Designing a nanobody against a cold-shock domain protein

The target is a protein from Rhodospirillales that contains a cold-shock domain.

Target sequence: MSDYQGDGGDVREVRGKIKWFRADKGYGFVTPADGSSDVFLHISALKDAGLQDAPEGSSIHCEVGQGRKGIQVLRIISLDTSTATARPPRRPSMPPRMSDH

Starting nanobody sequence: QVKLQESGGGLVQPGESLTLSCAVSVRLSNNYAVGWYRQAPGKQREMVASIVLGYGTDYLDSVKGRFTVSRDNTKNTVKLQMNSLKPEDTAIYYCNAGLMSSRGVVDYWGQGTQVTVSS

In silico complex, binder last:
Amino acid sequence: MSDYQGDGGDVREVRGKIKWFRADKGYGFVTPADGSSDVFLHISALKDAGLQDAPEGSSIHCEVGQGRKGIQVLRIISLDTSTATARPPRRPSMPPRMSDH
Amino acid sequence: QVKLQESGGGLVQPGESLTLSCAVSVRLSNNYAVGWYRQAPGKQREMVASIVLGYGTDYLDSVKGRFTVSRDNTKNTVKLQMNSLKPEDTAIYYCNAGLMSSRGVVDYWGQGTQVTVSS
């Protein structure tokens, strides 16, 4: 582990999948493969890695640790979009919809 | 319900500045992303500047260095300082607050304010 700020922050490697990403909002979440809590992903980490998109279901390998005020993806090591999946419709907020309730 | 009220739009000449302001009806906690979007006639709405509280900011590439988004901690407002305005910045500007969770975002939109930069 390294001390990013010269004191007690932990950085760990995480493998997981993109849960969702909203490029217009500049963020999304990663679901770690080990079942730990979902990890926040800000678009700055994608841009630093030369990426423009993080489709749902893509496989991600990344470093996770303390960001400015919370735990987030610090650096993307790789993103494999070949595992991306078709995104199911969100549960509707209005009564007439395609989803089963 | 989160309510948003924009102010500060108007007609300006190229190179001039404007400050947009957005009053937000709830205290903004780290569960929110706030920011500014714009829509020009015939174009899709696009993010201009965003703040994800506790994590960072982001800007549309064409406005970097000219626009600054900030949060006024004392008045529960979000501001967009727009400097060196260009005719291509002409659009309706919308304030947005997104209540975030790992399951998604609930968006709240303001009414919009017109910014017109004469050509």
């Amino acid at each position: 582990m390294s001390d990013y700020q010269g004191d007690g922050g932990d950085v760990r490697e995480v493998r997981g999948k993109i849960k969702w990403f909203r490029a217009d909002k500049g963020y999304g979440f990663v679901t770690p493969a080990d079942g730990s809590s979902d990890v926040f992903l800000h678009i700055s980490a994608l841009k630093d890695a030369g990426l423009q998109d993080a489709p749902e279901g893509s496989s991600i390998h990344c470093e996770v640790g303390q960001g400015r005020k919370g735990i987030q993806v610090l650096r993307i090591i790789s993103l494999d979009t070949s595992t991306a999946t078709a995104r199911p419709p969100r549960r509707p907020s209005m009564p007439p919809r395609m989803s089963d309730h | 319900q989160v309510k948003l009220q924009e102010s500060g739009g108007g007609l300006v000449q190229p190179g001039e500045s404007l400050t947009l302001s957005c009053a937000v009806s709830v205290r903004l906690s780290n569960n929110y992303a706030v920011g500014w979007y714009r829509q020009a006639p015939g174009k899709q709405r696009e993010m201009v500047a965003s703040i994800v509280l506790g994590y960072g900011t982001d800007y549309l590439d064409s406005v970097k260095g000219r626009f600054t988004v900030s949060r006024d901690n004392t008045k529960n407002t979000v501001k967009l300082q727009m400097n060196s305005l260009k005719p291509e910045d002409t659009a309706i500007y919308y304030c947005n607050a997104g209540l975030m969770s790992s399951r998604g975002v609930v968006d709240y939109w303001g009414q919009g304010t017109q910014v017109t930069v004469s050509s």

The site is a face of strands bearing the target's W20, Y27, F29, F40 and H42, bordered by charged residues including R22, D24, K25, K47 and K69. Numbering is sequential along each chain and follows no antibody scheme.

All structures here are generated by a model, and all effects on binding are computed from them, not measured. Each variant mutates the nanobody's working design, the best so far, and is compared with it.

1. In CDR2, V52 packs against the target's Y27, F40 and H42. What does V to P at position 52 do? The variant ranks worse, and the model cannot place it confidently. Proline may bend the backbone away from this aromatic patch.

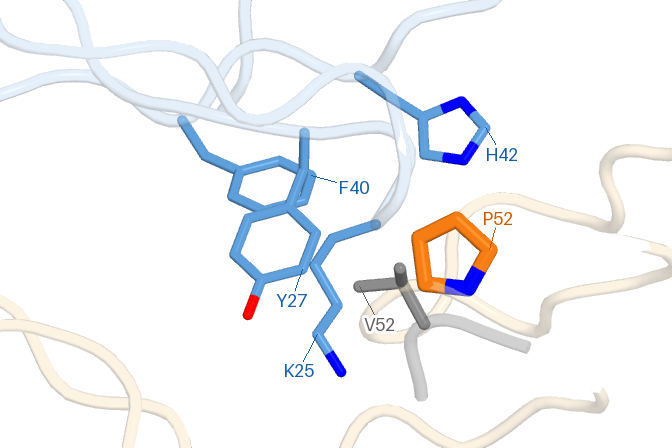
V to P at position 52, overlaid on the earlier pose near target Y27, F40 and H42, with the old side chain gray, the new one orange and target residues blue. Dashes in these pictures mark polar contacts in a single prediction; the text goes by what most predictions agree on, which may be fewer bonds.

2. S101 in CDR3 only grazes the target's W20 and F29. How does S to D at position 101 fare? Predicted affinity is about the same, so the starting design stays. Aspartate makes equally little contact, probably leaving its charge without a partner.

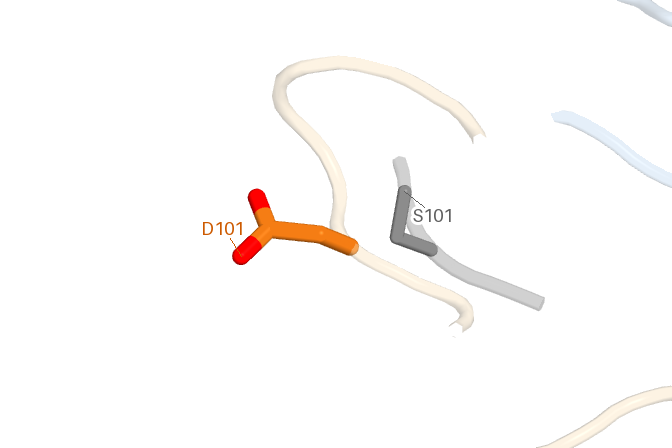
S to D at position 101, with no target residue close enough to draw.

3. A33 in CDR1 and M100 in CDR3 both rest on the target's Y27. What follows from A to T at position 33 with M to F at position 100? Predicted affinity rises, and this becomes the working design. T33 adds a hydrogen bond to Y27, while F100 spreads across target Y27, F29 and F40. A ring plausibly suits this aromatic surface, though either mutation could supply the gain.

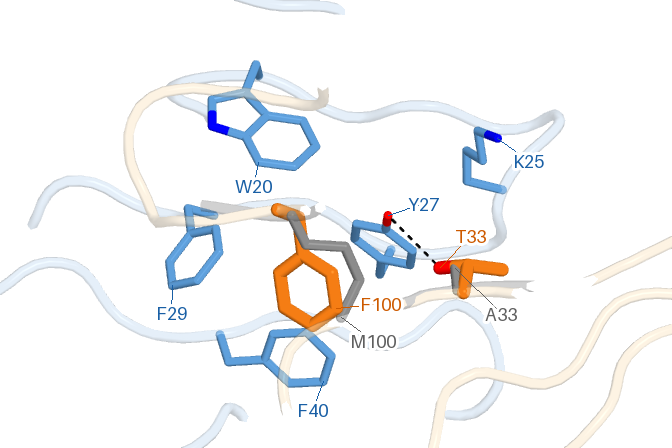
The mutations at 33 and 100, with the old binder overlaid on the new pose near target Y27, F29 and F40.

4. Within CDR3, F100 covers that aromatic cluster, G98 skims target K25 and Y27, and R103 skims target K19 and W20. How do G to D at position 98, F to A at position 100 and R to Y at position 103 fare together? The variant ranks far worse, with no reliable pose. Losing the ring is a plausible cause, but it is not tested alone.

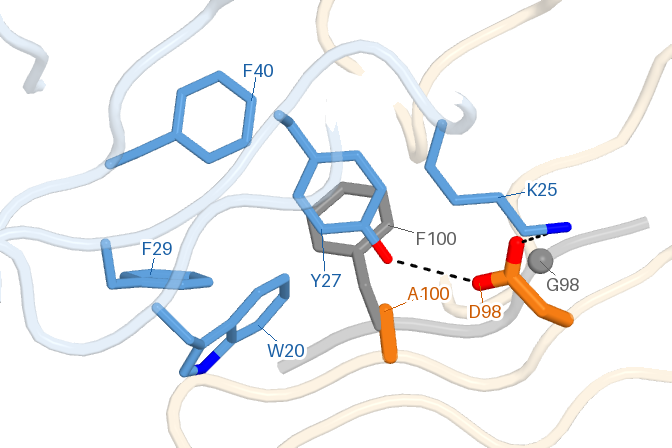
F to A at position 100 and G to D at position 98, near target K25, Y27, F29 and F40.

5. S101 still lies at the fringe of target W20 and F29. What about S to N at position 101? The predicted effect is neutral, and the serine stays. Asparagine also makes little contact, suggesting that small polar side chains are interchangeable here.

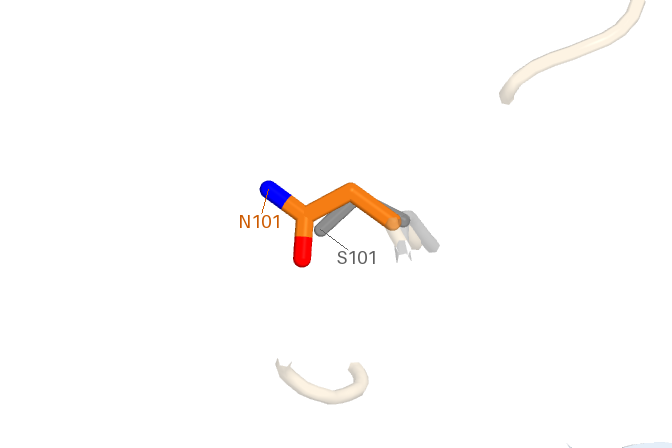
S to N at position 101, with no target residue near enough to show.

6. D107 in CDR3 forms salt bridges with the target's R22 and K25. What is the effect of D to E at position 107? It is computed to be unfavorable. Glutamate keeps both bridges and adds packing on K25, so the contacts do not explain the loss.

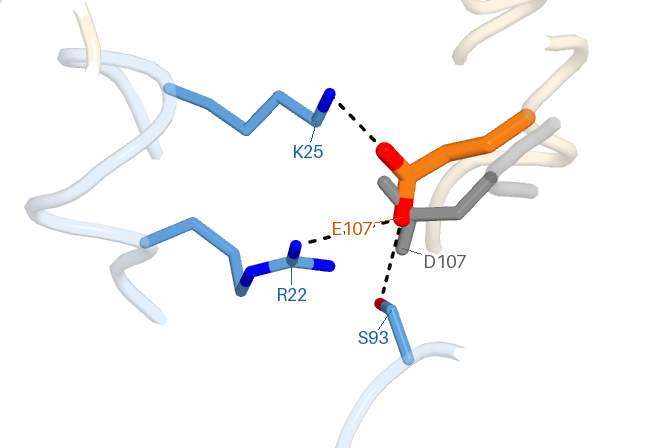
D to E at position 107, beside target R22 and K25.

7. In CDR2, S50 brushes target K25, and Y55 packs on target F40, H42, K69 and Q72. In CDR3, S102 bonds to target K19 and W20 through backbone hydrogen bonds and packs on F29 and D38. What comes of S to E at position 50, Y to T at position 55 and S to W at position 102? Predicted affinity falls sharply, and the pose is uncertain. Threonine may cover too little, or tryptophan may crowd a snug spot.

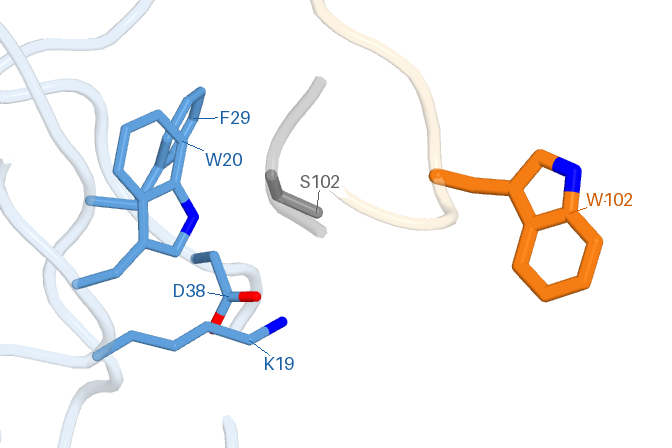
S to W at position 102, overlaid on the earlier pose near target K19, W20, F29 and D38.

8. G98 lightly touches target K25 and Y27, while V105 in CDR3 packs on target W20 and Y27. How do G to S at position 98 and V to F at position 105 fare? By the model, the variant is less likely to bind, and no confident pose emerges. Both mutations add bulk, which the loop may not accommodate.

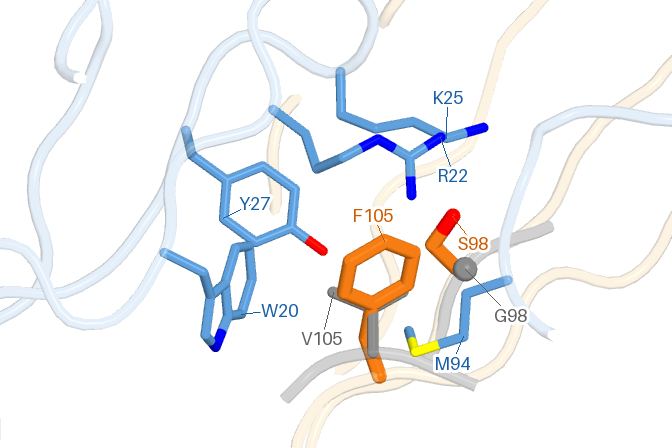
G to S at position 98 and V to F at position 105, near target W20, K25 and Y27.

9. With V105 still against target W20 and Y27, what does V to E at position 105 do? The variant ranks better and becomes the working design. E105 forms salt bridges with target R22 and K25, packs on K25 and Y27, and hydrogen-bonds to Y27. The nanobody's T33 switches its hydrogen bond from Y27 to K25. An acid probably suits this basic edge better than a hydrophobic group does.

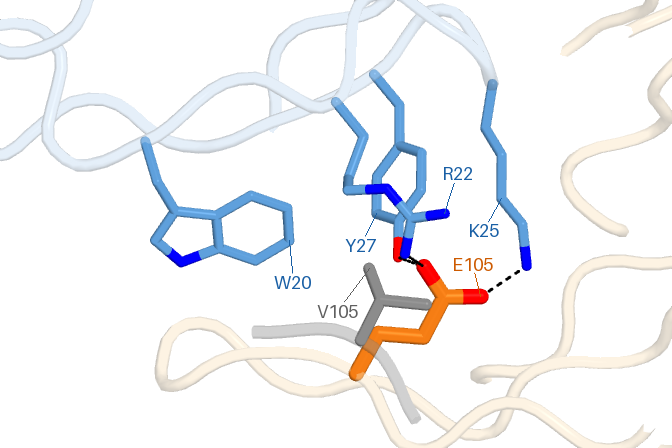
V to E at position 105, among target W20, R22, K25 and Y27.

10. V52 sits against target Y27, F40 and H42, and R103 is marginal to target K19 and W20. What happens with V to I at position 52 and R to Y at position 103? The predicted effect is negative. I52 loses H42, Y103 stays marginal, and framework residues Y37 and M47 lose contacts with target D24. The larger isoleucine may shift how the nanobody sits.

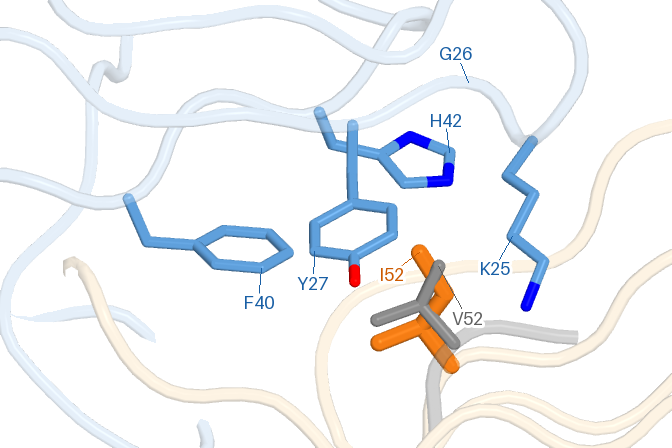
V to I at position 52, near target Y27, F40 and H42.

11. V52 has those same partners, G56 in CDR2 grazes target H42, and V106 in CDR3 has no steady contact. How do V to I at position 52, G to F at position 56 and V to P at position 106 fare? The variant ranks far worse and cannot be placed reliably. Isoleucine again appears in a loss, though proline could also distort CDR3, and no single cause is isolated.

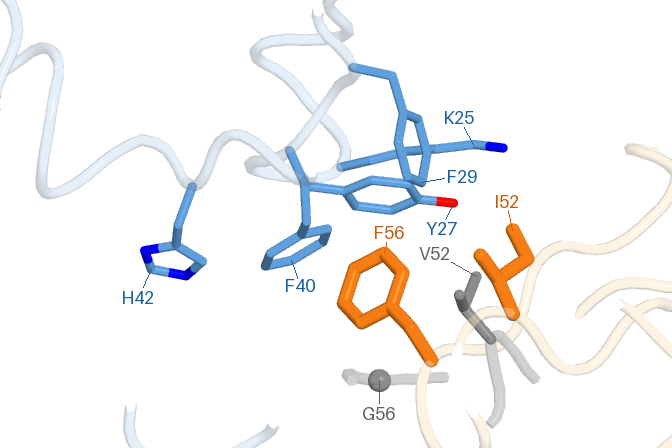
V to I at position 52 and G to F at position 56, near target Y27, F40 and H42.

12. Two CDR3 glycines make faint contact, G98 with target K25 and G104 with target W20. What do G to Q at position 98 and G to F at position 104 bring? Predicted affinity falls steeply, with no dependable pose. The loop may need glycine's small size or flexibility, although neither position is mutated alone.

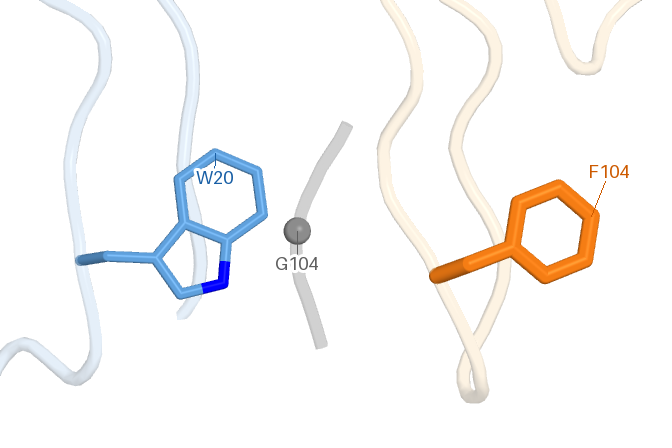
G to F at position 104, overlaid on the earlier pose beside target W20.

13. In CDR2, G54 skims target K69, while D58 packs on target I43 and forms a salt bridge with K47. What results from G to W at position 54 with D to Q at position 58? The pair is computed to be strongly unfavorable. W54 packs on K69, but Q58 leaves both partners for the backbone of target D24, and several nanobody contacts with target K25 disappear. The lost charge pair may have anchored this side.

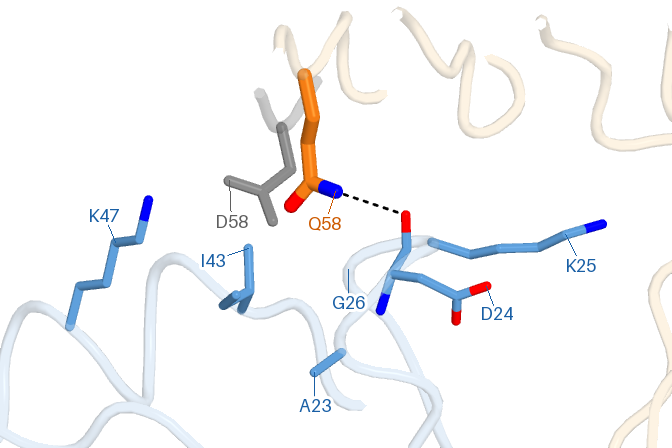
D to Q at position 58, with target D24, K25, I43 and K47.

14. Y55 now packs on target F40 and Q72. How does Y to V at position 55 compare? It ranks worse. Valine keeps F40 and trades Q72 for H42, while the nanobody's M47 loses target D24. The shorter side chain probably fills this space less well.

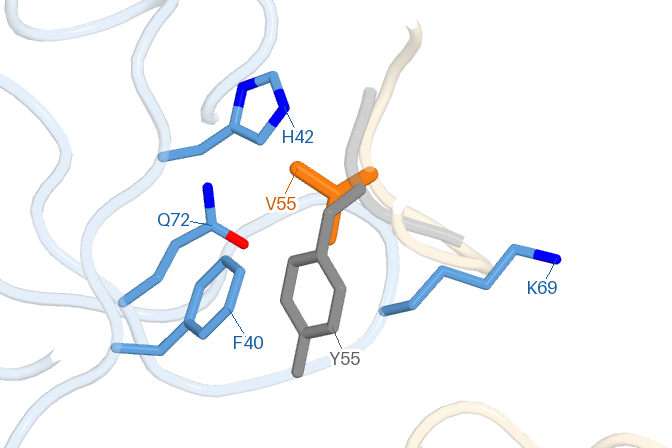
Y to V at position 55, near target F40, H42 and Q72.

15. N30 in CDR1 has no steady contact, G56 grazes target H42, and R103 grazes target K19 and W20. What do N to D at position 30, G to F at position 56 and R to Y at position 103 do together? By the model, this variant is more likely to bind, and it becomes the working design. D30 forms a salt bridge with target K69, and F56 packs on target F40, H42, K69 and Q72. The nanobody's L53 gains F40 and K69, while Y103 remains peripheral. The new charge pair and ring are likely contributors, though neither is isolated. F56 also appeared in variant 11, so its value may depend on the accompanying mutations.

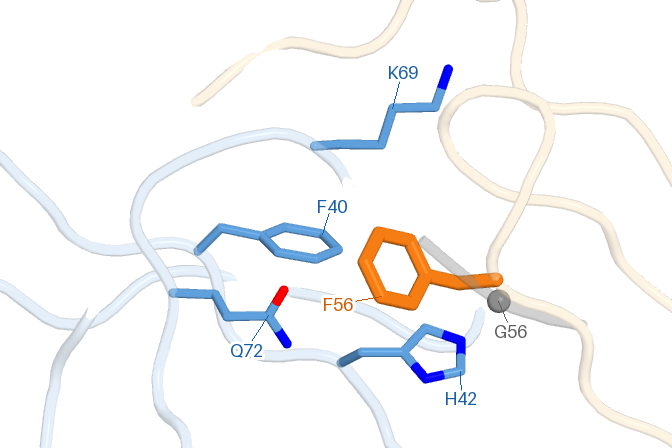
G to F at position 56, among target F40, H42, K69 and Q72.

16. In CDR3, L99 brushes target Y27, F100 packs on Y27, F29 and F40, and S101 has a backbone hydrogen bond to Y27. How do L to F at position 99, F to W at position 100 and S to G at position 101 fare? The predicted effect is strongly negative, and the pose is unresolved. Larger rings may overfill the site, or glycine may loosen the loop.

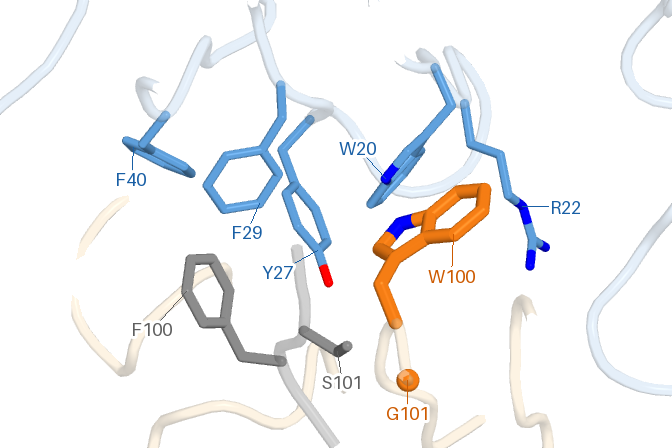
F to W at position 100 and S to G at position 101, overlaid on the earlier pose near target Y27, F29 and F40.

17. F56 packs on target F40, H42, K69 and Q72, E105 engages target K25 and Y27, and V106 has no steady partner. What follows from F to G at position 56, E to V at position 105 and V to E at position 106? The variant ranks far worse. G56 merely grazes target R68, V105 returns to W20 and Y27, and E106 finds no partner. The ring's packing and the salt bridge probably both matter, and an acid one position along does not restore the bridge.

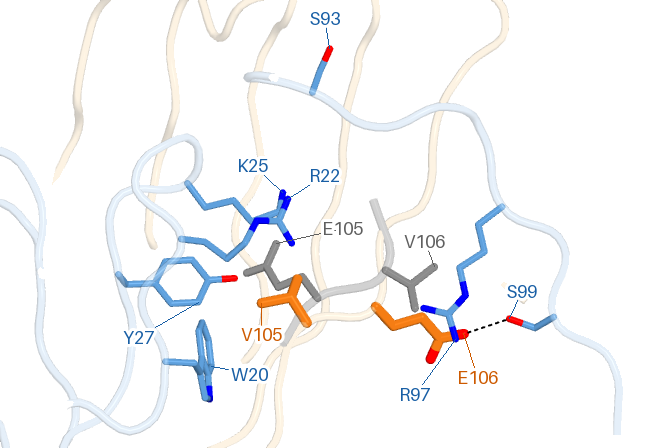
E to V at position 105 and V to E at position 106, near target W20, R22, K25 and Y27.

The best design is variant 15, which carries D30, T33, F56, F100, Y103 and E105. It ranks far better than the start, and its predicted interface is confident.

Final sequence: QVKLQESGGGLVQPGESLTLSCAVSVRLSDNYTVGWYRQAPGKQREMVASIVLGYFTDYLDSVKGRFTVSRDNTKNTVKLQMNSLKPEDTAIYYCNAGLFSSYGEVDYWGQGTQVTVSS

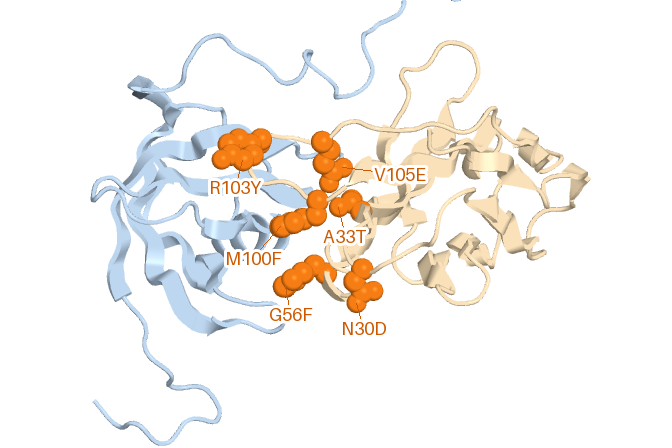
The final complex, with the target pale blue, the nanobody pale orange and the mutated side chains as orange spheres.

The predictions favor a binder that covers the target's aromatic face and sets acids against its basic rim. At the center, they favor phenylalanine at nanobody position 100 over target Y27, F29 and F40, and at 56 over F40 and H42, alongside valine at 52 and tyrosine at 55. At the rim, they favor glutamate at 105 for target K25, and aspartate at 107 for R22 and K25, at 58 for K47 and at 30 for K69. Serine at 102 holds target K19 and W20 through backbone hydrogen bonds, while position 101 tolerates small polar residues.

The predictions argue against proline at 52, valine at 55 and a longer acid at 107. With less certainty, because the mutations come in groups, they also disfavor isoleucine at 52, replacing the glycines at 98 and 104, resizing F100, enlarging S102 and removing the charge at 58.